# Fitting a nanobody to homeobox protein HD-8

A protein surface that mixes oily and charged side chains asks two things of a binder: cover the nonpolar groups, and leave the nearby charges with either water or a polar partner. That is the problem posed by this largely helical site on homeobox protein HD-8 from Nosema. All structures and binding effects here are computed predictions, so experiments might tell a different story.

Target sequence: MDKDILKRESEIQAYLGLVKLKKRREETQKEISKYRKTPLQIKVLTEIFRMTEFPSTQTKMDLSLLIDLPIQTVQVWFQNERRNKRRKLRKEGKNISNDTESLFEISILTLVEIVKFCKKNLGYSQKDNTFF

Starting nanobody: QVKLEESGGGSVQAGGSLRLSCAASGHIKSINSMGWFRQVPGKEREGVARISSDGSRTWYADSVRDRFTISQDNAKNTVYLQMNSLKLEDTAIYYCTLSYVTEDGELIVPLVWGQGTQVTVSS

Computed backbone of the complex, before any changes:
């Protein structure tokens, strides 16, 4: 068996491994922490968080489509926001309640109304509104 | 889980009065408003009245202003709708609601609905 062929295959496989690792790292960073959100996306997420800290899986899926964020980015945002709230309450010396909240489903119609409200609040034009 | 118990519906002659009650049990932190919607069969539900959780703000539909009064008992988590000078067009199913209201007050989102109570006004 030709040793030069085996060496070249190994070099190619190592290169493809690095490409896969880079692609995986980029997707992870993009989905978890470094995806820059628009003012509209932040406003909508914040309004939903005021309604519930624990939106249902279906609500997060619908939200992901409505505001054009990857589902994992939405998921991490709520996890981080819950952690930030807990941190603020501890610093203020407030009682951290252990009330168990059920996952809360928000209807798609309500989500659409919240997005429309946030657009109006930010002064966005409603021309060519493909979501509604 | 939040539950709503409605009472006080029934039949009355035009010009009469009824008082609706709604008791809420449980807690959802996002609720900052209590109120009433109504629905005539075949039509969309419409807002009738609402009151902020601290009682500082009230709102009434134009069709019921000066005839209906909303109030609350915060110790019992109960809201009341006093309906005076009832008209035939007030005949509907009345739903107690618990709502989220946005910080600027411009959007009202009903989150919890009661089963509804029938109000029938006859001539």
């Amino acid at each position: 068996m030709d040793k030069d062929i085996l060496k070249r295959e190994s070099e190619i496989q190592a290169y493809l491994g690095l490409v896969k690792l880079k692609k995986r790292r980029e997707e992870t960073q993009k989905e978890i922490s470094k995806y820059r959100k628009t003012p509209l996306q932040i406003k909508v997420l914040t309004e939903i968080f005021r309604m519930t800290e624990f939106p249902s899986t279906q609500t997060k899926m619908d939200l992901s489509l409505l505001i054009d964020l990857p589902i994992q980015t939405v998921q991490v945002w709520f996890q981080n926001e819950r952690r930030n709230k807990r941190r603020k309450l501890r610093k203020e010396g407030k009682n951290i309640s252990n009330d168990t909240e059920s996952l809360f489903e928000i209807s798609i119609l309500t989500l659409v109304e919240i997005v429309k409200f946030c657009k109006k609040n930010l002064g966005y034009s409603q021309k060519d509104n493909t979501f509604f | 889980q939040v539950k709503l118990e409605e009472s006080g519906g029934g039949s009355v002659q035009a010009g009469g009065s009824l008082r609706l009650s709604c008791a809420a049990s449980g807690h959802i932190k996002s609720i900052n408003s209590m109120g009433w919607f109504r629905q005539v069969p075949g039509k969309e539900r419409e807002g009738v009245a609402r009151i902020s959780s601290d009682g500082s703000r009230t709102w009434y539909a134009d069709s019921v202003r000066d005839r209906f009064t909303i109030s609350q008992d915060n110790a019992k988590n109960t809201v009341y709708l006093q309906m005076n000078s009832l008209k035939l067009e007030d005949t509907a199913i009345y739903y107690c609601t618990l709502s989220y209201v946005t910080e600027d007050g411009e959007l009202i989102v009903p989150l919890v609905w009661g089963q509804g109570t029938q109000v029938t006004v006859s001539s």

Residues are numbered sequentially along each chain, without an antibody numbering scheme. Each mutant is made from the working design, the best so far, and compared with it. The starting nanobody has no reliably predicted position on the target.

1. E106Y, in the nanobody's CDR3 loop, is predicted to be damaging. A carboxylate gives way to a larger, neutral aromatic ring, but neither version settles convincingly on the target, so no contact can explain the decline. Glu106 stays.

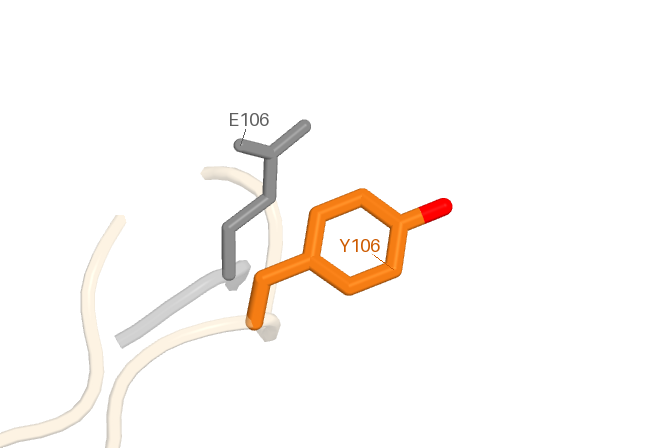
E106Y with the old binder laid onto the new pose, old side chain in gray and new in orange; target residues, blue in close-ups, are too distant to appear here. Here and below, any dashes link polar atoms that lie close in one sampled model; the text follows the consensus of the predictions, so the two can differ.

2. K29S, in CDR1, leaves computed binding about the same. Trading a long, positive side chain for a small hydroxyl leaves the placement as uncertain as before, and the working design keeps Lys29.

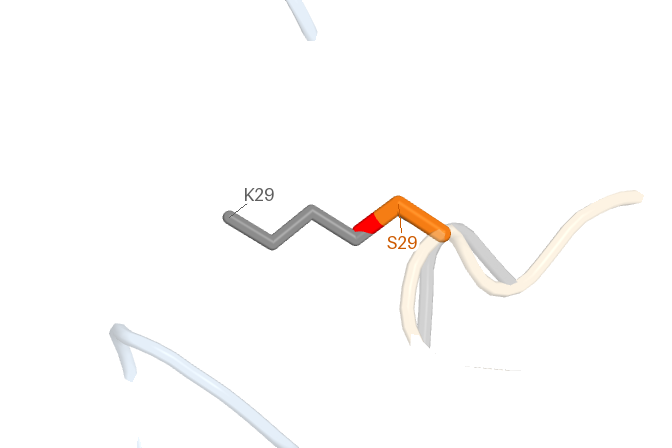
K29S with the old binder overlaid on the new pose and no target residue near enough to draw.

3. With L107N in CDR3, computed binding goes down. A polar amide replaces a hydrocarbon of similar size. The loop may miss that nonpolar surface, though without a dependable pose this is only a guess. Leu107 is retained.

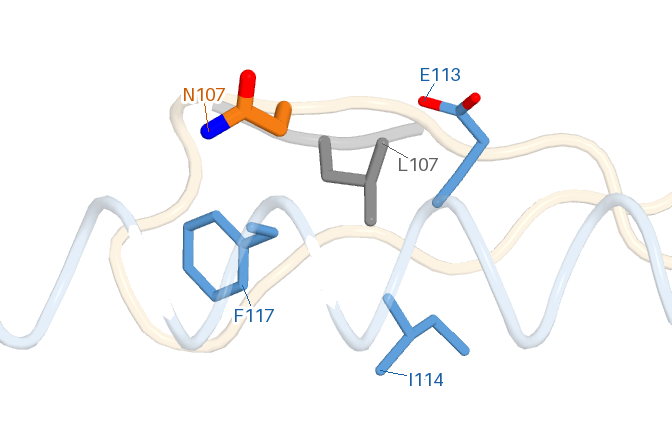
L107N with target residues Glu113, Ile114 and Phe117.

4. Pairing S30N in CDR1 with L111K in CDR3 is predicted to be damaging. One substitution enlarges a polar side chain, and the other puts a charge at an oily position. The binding geometry remains unresolved, and their effects cannot be separated. Both are dropped.

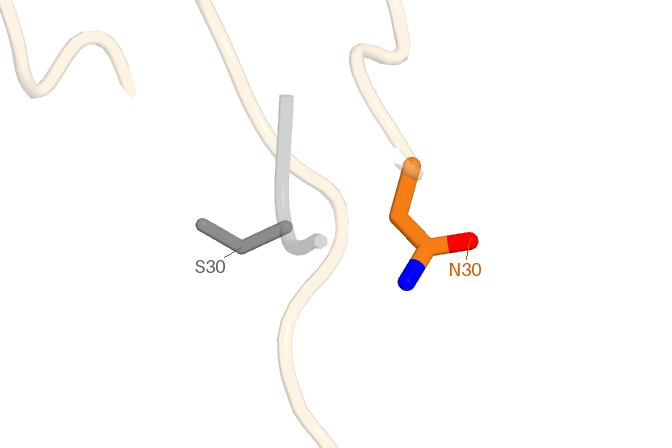
S30N with the old binder laid onto the new pose and no target residue within drawing range.

5. K29R and E106I together send computed binding down. Arginine preserves the positive charge in CDR1, while isoleucine removes a negative one from CDR3. There are no trustworthy contacts to explain the result, and neither substitution is kept.

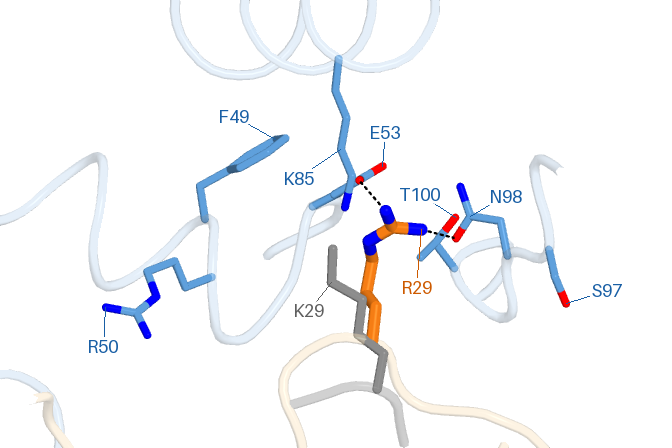
K29R with target residues Phe49, Arg50, Glu53, Lys85, Ser97, Asn98 and Thr100.

6. E103Q, in CDR3, is predicted to be tolerated, with essentially no change. Glutamine has roughly the shape of glutamate without its charge, so neutralizing this position seems insufficient to settle the nanobody. The starting sequence remains the working design.

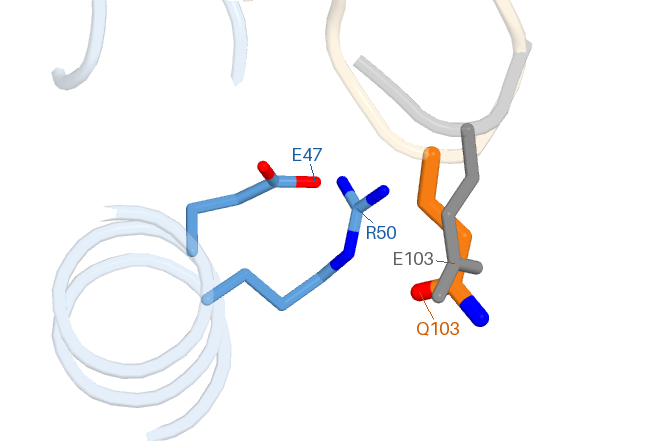
E103Q with target residues Glu47 and Arg50.

7. With T102S in CDR3, computed binding goes up. The nanobody now has a credible pose, in which Ser102 just grazes the target's Phe117. So light a contact hardly explains the gain. Serine keeps threonine's hydroxyl but lacks its methyl branch, which may let the loop adopt a more suitable shape. This mutant becomes the working design.

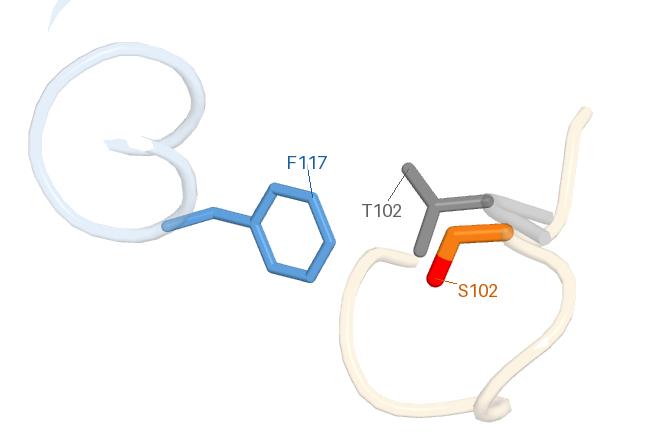
T102S beside target Phe117, with the old binder overlaid on the new pose.

8. E103R and V109I, both in CDR3, are together predicted to be strongly advantageous. Val109 rested against target Met51, and the larger Ile109 reaches Thr110 as well. Glu103 had no consistent partner, whereas Arg103 lies against target Arg50, bringing two positive charges close. Elsewhere, binder Asp104 gains a hydrogen bond to target Asn121, binder Ser30 loses one to the Met51 backbone, and binder Leu107 leaves target Ile114. The new contacts may outweigh these losses and the repulsion, but neither substitution can take the credit alone. Both carry forward.

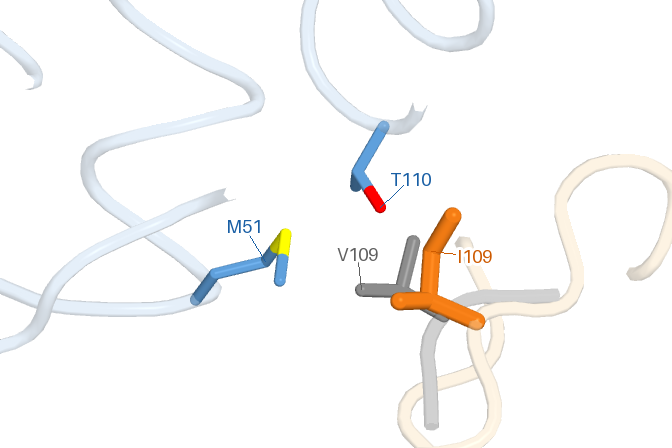
V109I with target residues Met51 and Thr110.

9. R103W brings computed binding down. Where arginine touched target Arg50, tryptophan lies against Lys43, Glu47, Phe117 and Asn121, and the pose shifts. Binder His27 and Ile31 gain hydrogen bonds to the target backbone at Thr100 and Met51, respectively. However, CDR3 loses the packing of Tyr100 on Arg50, that of Leu107 on Glu47, and the hydrogen bond from Asp104 to Asn121. The bulky ring seems to win its contacts at its neighbors' expense. Arg103 stays.

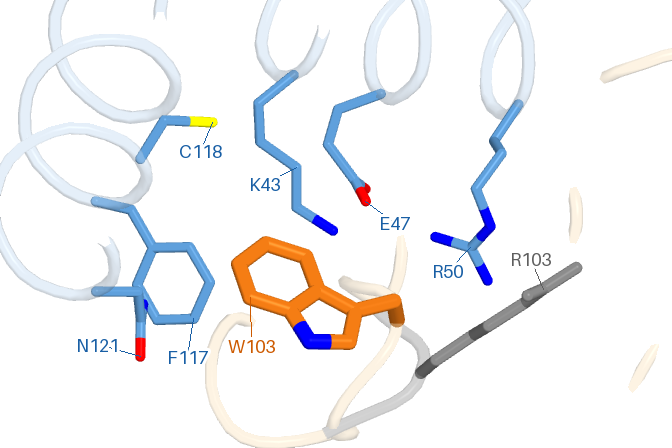
R103W with target residues Lys43, Glu47, Arg50, Phe117, Cys118 and Asn121.

10. Y100D, in CDR3, is predicted to be severely damaging. Tyr100 hydrogen-bonds to target Glu47 and packs against Arg50 and Met51, whereas the mutant can no longer be placed with confidence. Aspartate lacks the broad ring and would bring a negative charge toward Glu47, both plausible reasons for the loss. Tyrosine is retained.

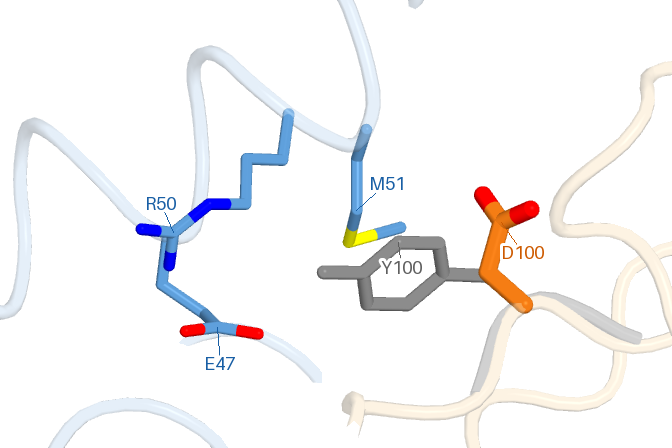
Y100D laid onto the earlier design's pose, with target residues Glu47, Arg50 and Met51.

11. I31N, in CDR1, is predicted to be advantageous. Ile31 made no lasting contact, but Asn31 hydrogen-bonds to the backbone of target Arg50. Binder Tyr100 also gains packing against Glu47 and a hydrogen bond to Arg50, while binder Ser30 loses contact with Met51. A polar side chain apparently makes use of a backbone group that a hydrocarbon cannot satisfy. Asn31 joins the working design.

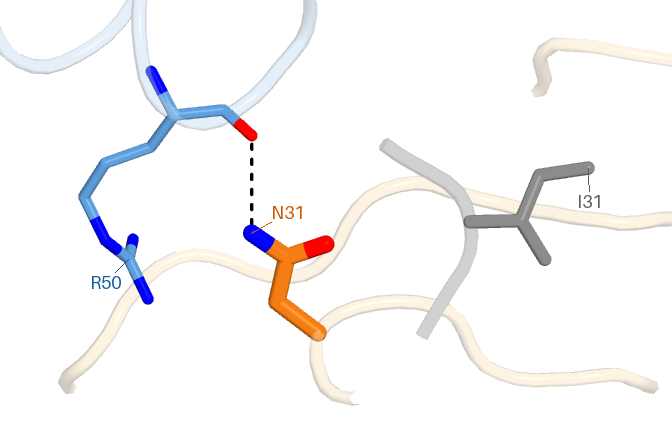
I31N beside target Arg50, with the old binder laid onto the new pose.

12. With S102T, which restores the original residue, computed binding goes down sharply. Both side chains pack against target Phe117. Binder Glu106 even gains a salt bridge to target Lys120, and binder Leu107 and Ile109 reach Ile114, although Leu107 leaves Glu47. These contacts do not account for so large a drop. Still, serine beats threonine in both backgrounds, suggesting that the extra methyl suits this loop poorly. Ser102 stays.

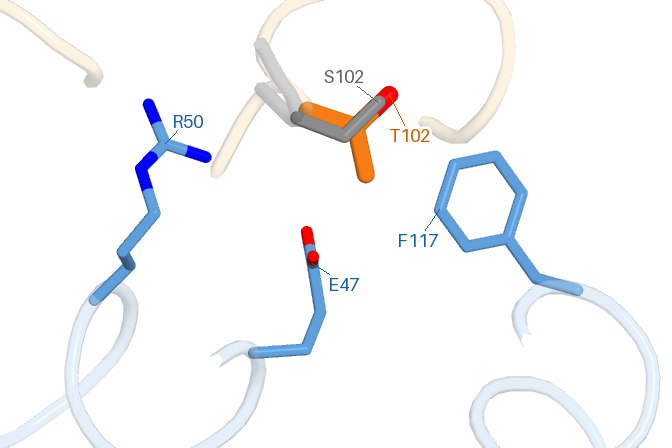
S102T with target residues Glu47, Arg50 and Phe117.

13. The CDR3 substitution D104V is predicted to be damaging. Valine preserves aspartate's contact with target Phe117, but its side chain cannot hydrogen-bond to Asn121. That lost bond is the likely cost, and a greasier group beside the ring does not repay it. Asp104 is kept.

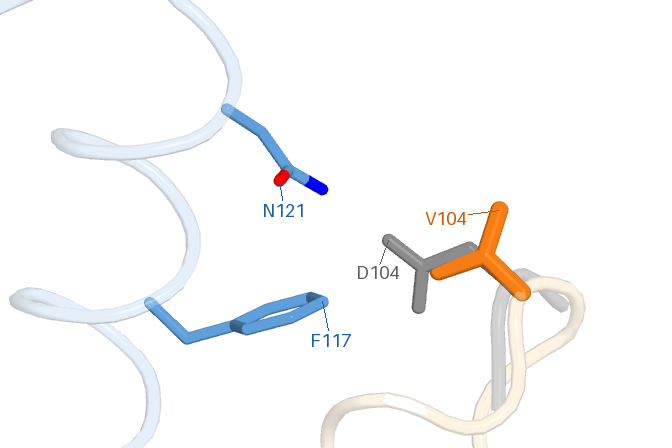
D104V with target residues Phe117 and Asn121.

14. L107V drives computed binding far down. Leu107 spans target Glu47, Glu113 and Phe117, and with valine the pose becomes unreliable. Valine is still hydrophobic, but it is shorter and branches closer to the backbone. Taken with L107N, this suggests that the position needs both reach and nonpolar character. Leucine remains.

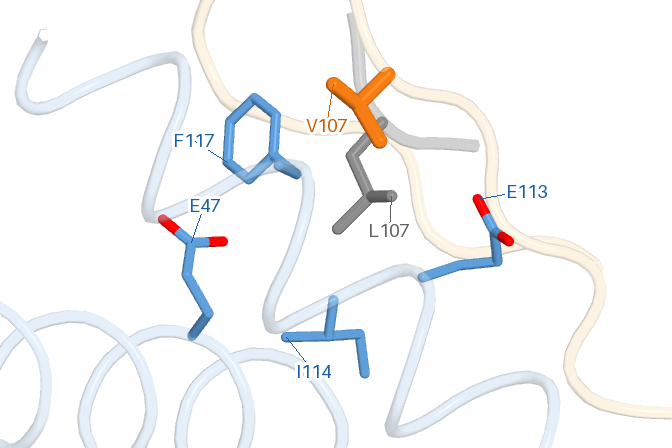
L107V with target residues Glu47, Glu113, Ile114 and Phe117.

15. After N31T, computed binding holds about level. Threonine keeps the hydrogen bond to the backbone of target Arg50 and adds packing against that residue, without evident benefit. The shared bond is probably what matters. The working design keeps Asn31.

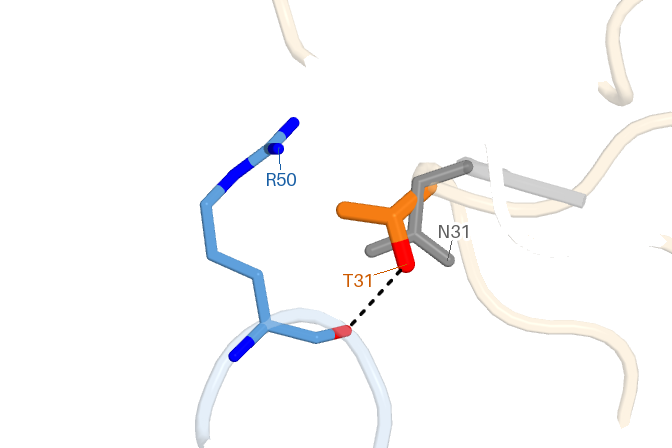
N31T with target residue Arg50.

The best design overall is mutant 11, which carries I31N, T102S, E103R and V109I. Its computed binding is far above that of the start, and its interface is predicted with confidence.

Final sequence: QVKLEESGGGSVQAGGSLRLSCAASGHIKSNNSMGWFRQVPGKEREGVARISSDGSRTWYADSVRDRFTISQDNAKNTVYLQMNSLKLEDTAIYYCTLSYVSRDGELIIPLVWGQGTQVTVSS

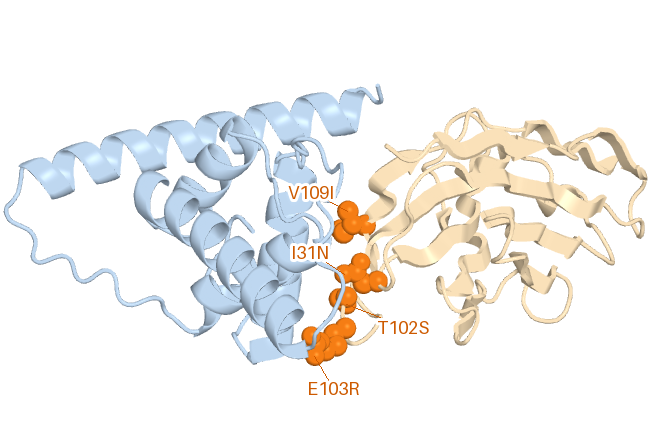
The whole final complex, with the target in pale blue, the binder in pale orange and side chains that differ from the start as orange spheres.

For this target, the predictions favor an interface carried mainly by CDR3. They favor tyrosine at binder position 100, combining packing and hydrogen bonding at the target's Glu47, Arg50 and Met51 patch. Around target Phe117, they prefer a small serine at 102, a full-length leucine at 107, and a polar aspartate at 104 that can bond to Asn121. In CDR1, position 31 does well with asparagine or threonine, either of which engages the Arg50 backbone.

Binder Arg103 and Ile109 are favored as a pair, with their separate shares unknown. The final model also shows binder Lys29 in a salt bridge with target Glu101 and binder Leu111 against target Phe104, though neither position is varied once a pose emerges.

The predictions argue against aspartate at 100, threonine at 102, tryptophan at 103, and valine at 104 or 107. Side chains of the right length, branching and polarity appear to serve this site better than ones that simply touch more of it.